Mutating a nanobody against a PIN domain protein

The target was a PIN domain-containing protein from Methanomicrobiales.

Target sequence: MNNLVIIDTNVLVSGLLNPNGKPAVIIRMMITNFLRIVLDNRIFQEYRVVLSRTKFQFSPDDIEPLLSFFKTNGLWILPPPMLLHLPDPSDLPFIELAHHTHAPVITGNRKHFPDDIIVMTPSEFLQQKSMNNTK

Starting nanobody, numbered sequentially along the chain: QVQLQESGGGLVQPGGSLRLSCAASGSTISGAILGWYRQPPGKQREWVATIILSRMKLYADSVKGRFAISRDNAKNTVYLQMNDLKPEDTAVYYCNAFTNGRNSWGQGTQVTVSS

Predicted complex (target, then binder):
């Protein structure tokens, strides 16, 4: 019923800052239950920390409805740990979830993720859904 | 625990306008994800619009450019301004609030677009 996705934090930031951009469409699909976010505690805490940064001008009260929605409606998974040498170690939770669930990782930085998982930009993901338009 | 009541529906000619209101009671909407959905005759309920934060407004393709969602936290109310109405906009319109980990729905207001 719901398509599973793993969302890189910068996609959430971009969607909230620019409601006319492709990342914002991904957020809409999640809140209308067309997509279901896959989470673990490391990813959820990263969302909270990053969205609370003062440079984005979001107050905690502004981000809490979205975080509460993800907490309530997300698919919570404890993935098996992986021993990987990564250019950015903070990518590890997203990669572990992707390996375990086979859900795509949606990110603006495709090149930092390995070839053995599904990785798409917001643009690529939305192009795929338009071609598979089975509404 | 939040209670929602829609109003402002009615009969309108094609090309006309209506403004729907959804008054909330029992809890504030200031920290809520707020939306409008509609159920056309004989069809499943479908999403129309959502407002997250004061700046993020999202619309279904079929209403984009014609409908505008807004909220007034002081009045604890969410609005849907509907312009250039078409017969296919005929439906029962429901407001929805997600707050305190729970979804709340109004009872709906009928909008009929007919000549």
């Amino acid at each position: 019923m719901n398509n599973l996705v793993i969302i890189d934090t910068n996609v959430l930031v971009s969607g909230l800052l620019n409601p006319n951009g492709k990342p914002a469409v991904i957020i809409r699909m999640m809140i209308t239950n067309f997509l279901r976010i896959v989470l673990d505690n490391r990813i959820f805490q990263e969302y909270r920390v990053v969205l609370s940064r003062t440079k984005f001008q979001f107050s905690p009260d502004d981000i809490e409805p979205l975080l509460s929605f993800f907490k309530t409606n997300g698919l919570w998974i404890l993935p098996p740990p992986m021993l990987l040498h990564l250019p950015d170690p903070s990518d590890l939770p997203f990669i572990e979830l992707a390996h375990h669930t086979h859900a795509p990782v949606i990110t603006g930085n495709r090149k930092h993720f390995p070839d053995d998982i599904i990785v798409m930009t917001p643009s690529e993901f939305l192009q795929q859904k338009s071609m598979n338009n089975t509404k | 625990q939040v209670q929602l009541q829609e109003s402002g529906g009615g009969l309108v000619q094609p090309g006309g306008s209506l403004r729907l209101s959804c008054a909330a009671s029992g809890s504030t909407i200031s920290g809520a994800i707020l939306g409008w959905y509609r159920q056309p005759p004989g069809k499943q309920r479908e999403w129309v619009a959502t407002i997250i934060l004061s700046r993020m407004k999202l619309y279904a393709d079929s209403v984009k450019g014609r409908f505008a969602i807004s909220r007034d936290n002081a009045k604890n109310t969410v609005y849907l301004q509907m312009n250039d109405l078409k017969p296919e906009d005929t439906a029962v319109y429901y407001c929805n609030a997600f707050t305190n980990g729970r979804n709340s729905w109004g009872q709906g207001t009928q909008v009929t677009v007919s000549s």

Nothing was measured in the lab, so every structure and outcome here is a computed prediction.

The first variant carried T50Y, in CDR2, where the threonine had packed on target I31. With this mutation, the predicted complex was weaker than the starting one. The variant could not be placed reliably on the target, but a tyrosine ring may have been too large for the space the threonine occupied.

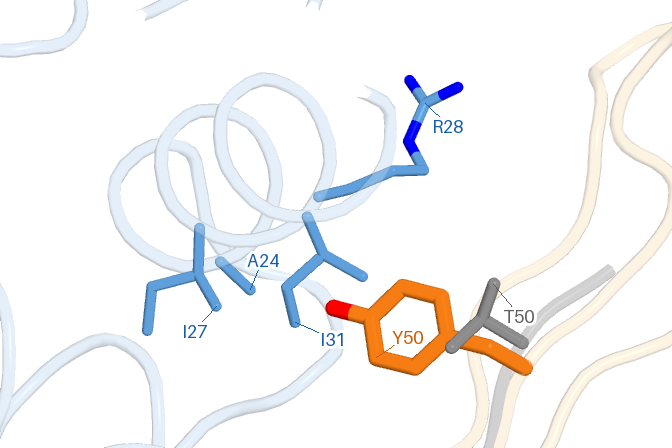
T50Y near target A24, I27, R28 and I31, with the old side chain gray, the new one orange and target residues blue. Dashes in these pictures mark polar contacts in a single prediction; a bond that most other predictions lack is treated as absent in the text.

I33V shortened a CDR1 side chain that rested on target P65. Relative to the parent, still the starting design, it lowered predicted affinity. No dependable binding geometry emerged. Valine is only one carbon smaller, so the result suggests that this hydrophobic contact needed the full reach of isoleucine.

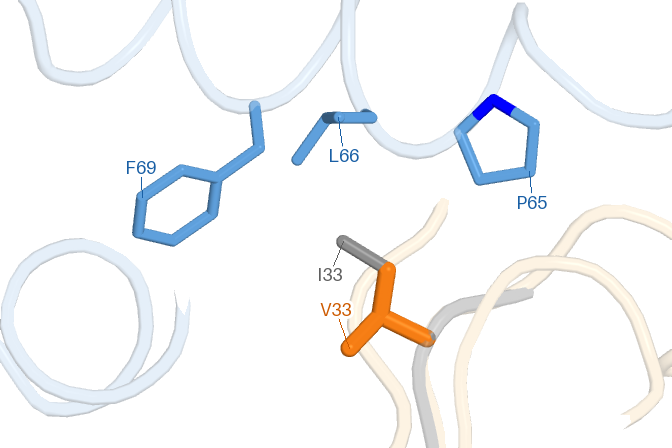
I33V laid onto the parent's pose, near target P65, L66 and F69.

Next came I33D/L53F/G101F. Binder I33 had touched target P65, L53 in CDR2 had lain against target L16, F58 and D62, and G101 in CDR3 had grazed target S68 and T72. Predicted binding went down, and the arrangement of the complex was uncertain. Burying a charge against proline could be costly, but either new ring might also have crowded the interface.

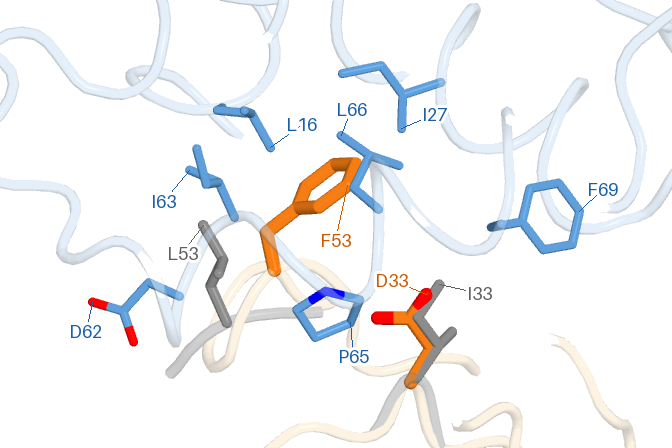
L53F and I33D laid onto the parent's pose, near target L16, D62, P65 and F69.

Y59F removed a hydroxyl from a CDR2 residue that had no stable contact with the target. The predicted outcome was essentially no change, and the parent was kept. The variant's placement was uncertain, though a neutral result made sense for a conservative mutation away from the interface.

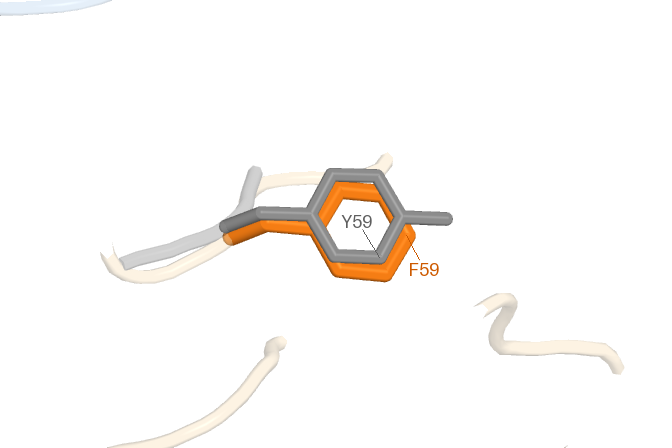
Y59F, with no target residue close enough to draw.

N103R replaced a CDR3 asparagine that also lacked a consistent contact. Predicted affinity turned out higher, and this variant became the parent. The arginine hydrogen-bonded to the backbone of target I31, while binder S54 gained a hydrogen bond to target D62. Arginine's length probably let it reach a backbone carbonyl that asparagine could not.

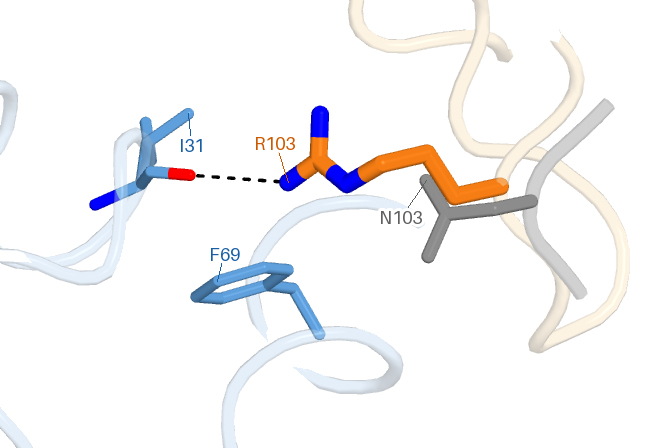
N103R near target I31 and F69.

G101Y put an aromatic ring where the glycine had only brushed target S68 and T72. The modelled complex was weaker, with no trustworthy pose. The loop may have needed glycine's flexibility or lacked room for a ring, which would also fit the earlier variant containing G101F.

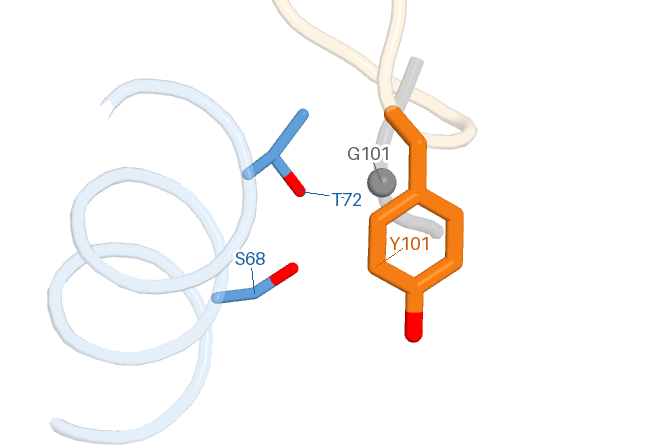
G101Y near target S68 and T72.

G31D changed a CDR1 glycine lying at the edge of contact with target D61 and P65. Against the parent, it lowered predicted affinity sharply. The complex could not be modelled with confidence, but repulsion between the new carboxylate and target D61 was a plausible cause.

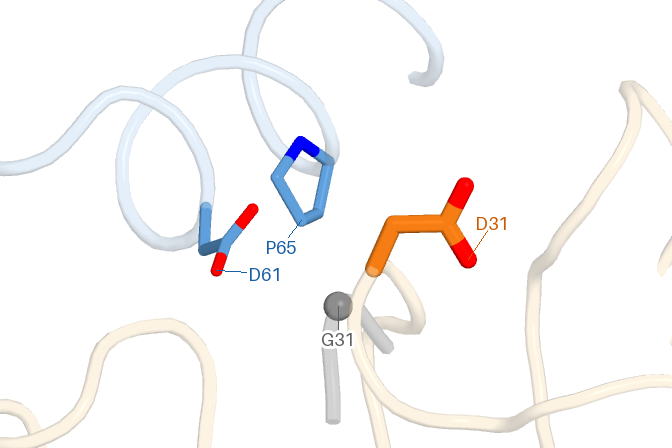
G31D near target D61 and P65.

L53E/S54R/L58P altered CDR2 in three places. Binder L53 had packed on target L16, F58 and D62, S54 had hydrogen-bonded to target D62 through both backbone and side chain, and L58 had leaned on target R28. Predicted binding fell steeply, and no reliable pose remained. Glutamate might have repelled target D62, and proline might have distorted the strand, but the mutations' effects could not be separated.

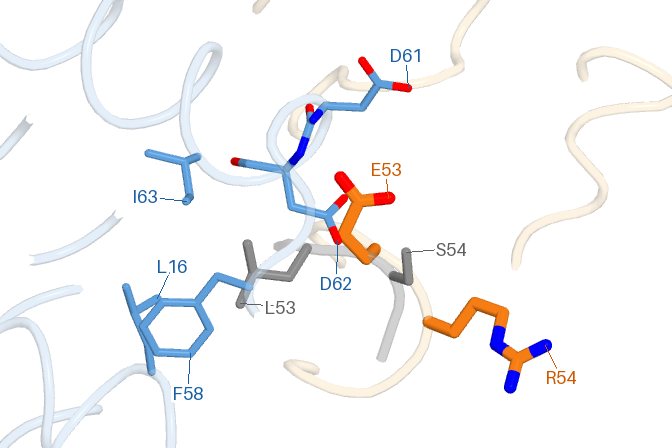
L53E and S54R laid onto the parent's pose, near target L16, F58, D61 and D62.

Another variant combined G31L/I33P/L53V. Binder G31 had skimmed target D61 and P65, I33 had sat against target I31, P65 and L66, and L53 had met target L16, F58 and D62. The predicted outcome was a large decline, with the binding geometry unresolved. Proline could have cost both packing and backbone shape at position 33, although the other mutations may have contributed.

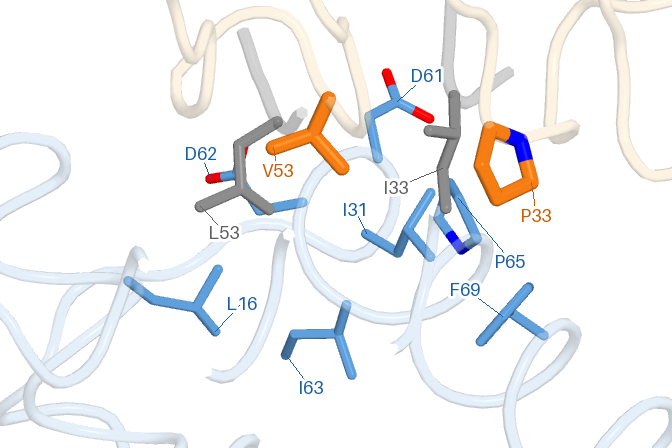
L53V and I33P near target L16, I31, D62 and P65.

F98K replaced a CDR3 ring that lay on target S68, F69 and T72. Predicted affinity turned out far lower. Without a credible pose, the explanation had to come from general chemistry: lysine would have put a charge against the nonpolar ring of target F69.

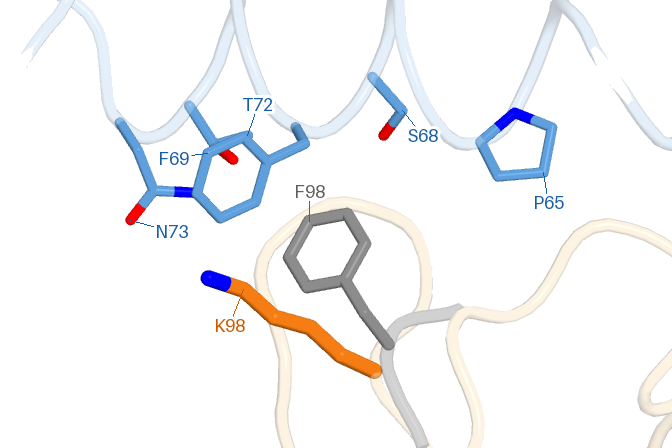
F98K near target S68, F69, T72 and N73.

M56L swapped a CDR2 methionine that packed on target G15, L16, P19 and A24. The modelled complex was about as tight as the parent, which was retained. Leucine still touched target L16 and P19, while the side-chain hydrogen bond from binder S54 to target D62 disappeared. Methionine's extra contacts apparently added little.

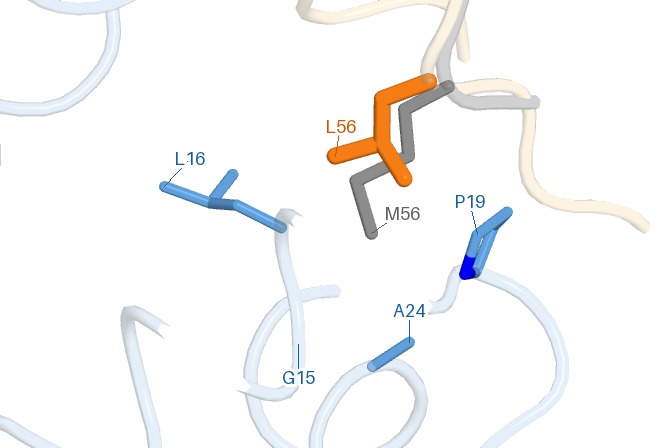
M56L near target G15, L16, P19 and A24.

L53T put a smaller, polar residue in place of the leucine that contacted target L16, F58 and D62. It raised predicted affinity over the parent and was carried forward. Threonine packed on target D61 and D62, and binder R55 now lay on target F58 and formed a salt bridge with D62. Binder S54 lost its hydrogen bonds to that aspartate, and F98 traded target S68 for N73. A small, uncharged polar group probably suited the acidic surface and let the loop resettle. The earlier substitutions here, including the similarly sized valine, had all come with other mutations and so offered no clean comparison.

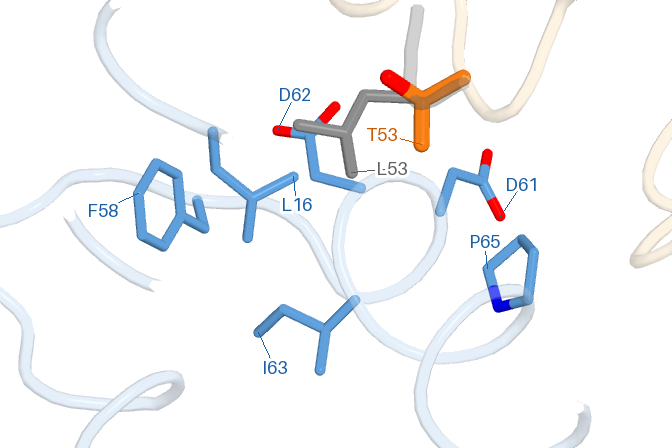
L53T near target L16, F58, D61 and D62.

In G31R/F98L/N100D, the binder's glycine had lightly touched target P65, its phenylalanine had packed on target F69 and N73, and its CDR3 asparagine had made no lasting contact. Predicted binding went up, making this the new parent. Binder R31 formed a salt bridge with target D61 and packed on E64. Binder L98 kept the contact with target F69, D100 grazed target S68 and T72, and the backbone of binder G101 hydrogen-bonded to target N73. No mutation could be credited alone, though the salt bridge and the earlier G31D result both pointed to a preference for positive charge at position 31.

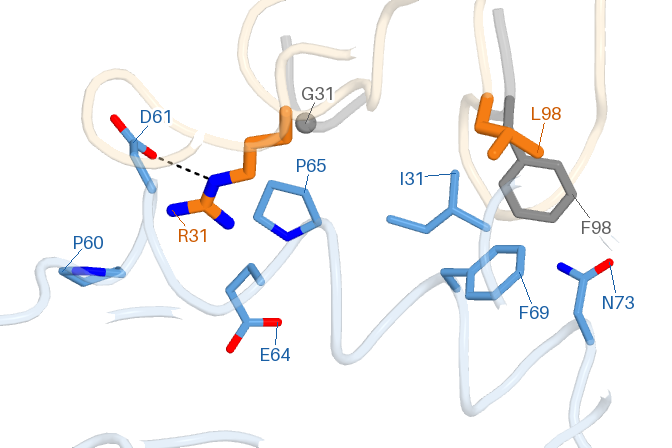
F98L and G31R near target D61, E64, F69 and N73.

L98Q exchanged the leucine resting on target F69 for a polar residue of similar size. The outcome for predicted binding was a steep decline. Glutamine hydrogen-bonded to the backbone of target I31, and binder R55 gained packing on target D62, but the contact with target F69 and the bond from binder G101 to target N73 were lost. Taken with F98K, this suggested that position 98 needed a hydrophobic side chain, and that a new hydrogen bond was a poor substitute.

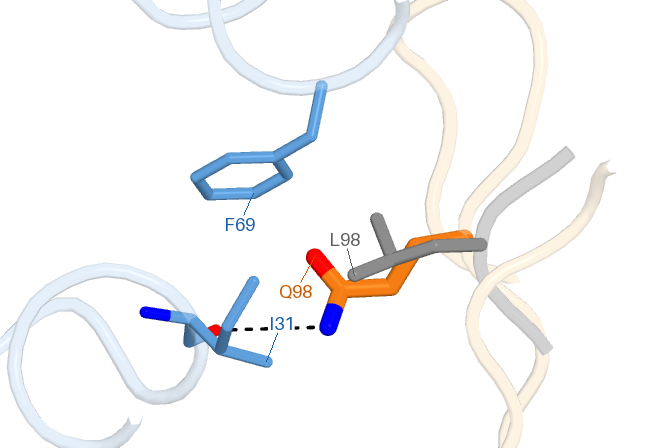
L98Q near target I31 and F69.

M56A cut back the methionine, which in this parent touched target G15, L16, A24 and I27. Predicted affinity turned out higher, and the mutation was kept. Alanine only brushed target L16 and P19, but packing appeared elsewhere: binder R31 on target D61, I33 on target L66, and framework Y37 on target T32. Removing bulk may have let the whole nanobody sit closer, which the still sizeable leucine of M56L would not have allowed.

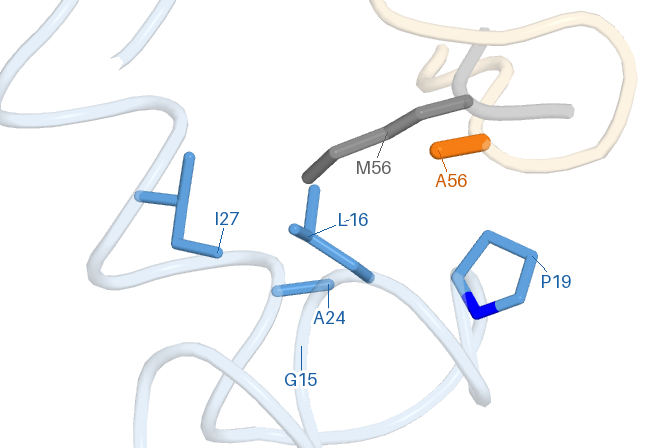
M56A near target G15, L16, P19, A24 and I27.

S54K/K57I/T99I changed two CDR2 residues and one in CDR3. Binder S54 had made slight contact with target D62, K57 had grazed target P19, and T99 had no regular partner. The predicted complex was tighter, and the variant replaced the parent. The backbone of binder K54 hydrogen-bonded to target D62, while I57 and I99 stayed as peripheral as the residues they replaced. Binder I52 gained packing on target I27, the D100 backbone bonded to target T72, and binder L58 lost contact with target P19. Lysine may have suited the acidic surroundings, but S54R had appeared in a variant predicted to be much weaker, and these contacts did not reveal which mutation helped.

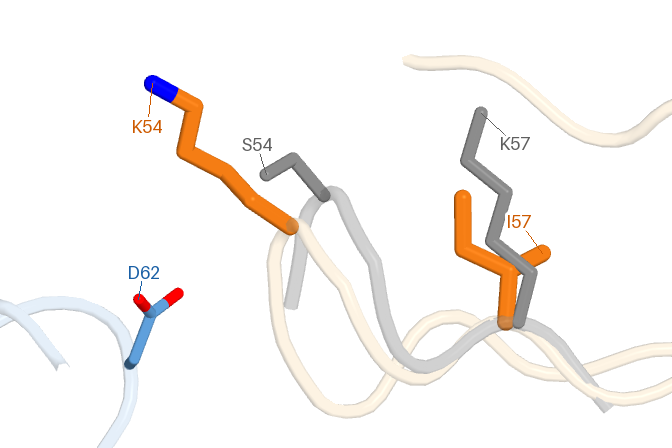
S54K and K57I, with target D62 drawn.

That last variant was the best overall, carrying G31R/L53T/S54K/M56A/K57I/F98L/T99I/N100D/N103R. It was predicted to bind far better than the starting nanobody, with a confidently modelled interface.

Final sequence: QVQLQESGGGLVQPGGSLRLSCAASGSTISRAILGWYRQPPGKQREWVATIITKRAILYADSVKGRFAISRDNAKNTVYLQMNDLKPEDTAVYYCNALIDGRRSWGQGTQVTVSS

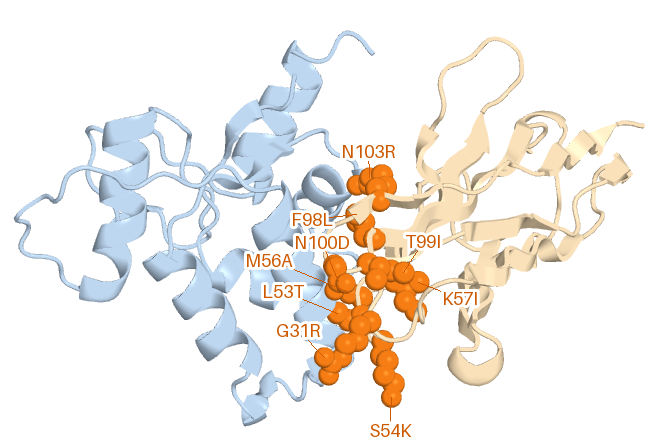
The final complex, with the target pale blue, the binder pale orange and side chains that differ from the start as orange spheres.

The predictions favor a hydrophobic center on the binder: I33 against target I31, P65 and L66, I52 against target I27 and I31, and leucine or phenylalanine at position 98 against target F69. Around it, binder Y37 and W47 cover target T32, and W47 and L58 cover target R28, although these contacts were never tested individually.

Toward the target's acidic D61, D62 and E64, the predictions favor positive or small polar side chains, namely binder R31, T53 and K54, with the lysine bonding through its backbone. They also favor a small residue at binder position 56 and an arginine at 103 that reaches the backbone of target I31. Binder D100 and G101 add backbone hydrogen bonds to target T72 and N73. The changes to avoid, on these predictions, are a negative charge at binder position 31, a shorter side chain at 33, a polar or charged one at 98, and a bulky ring at 50 or 101.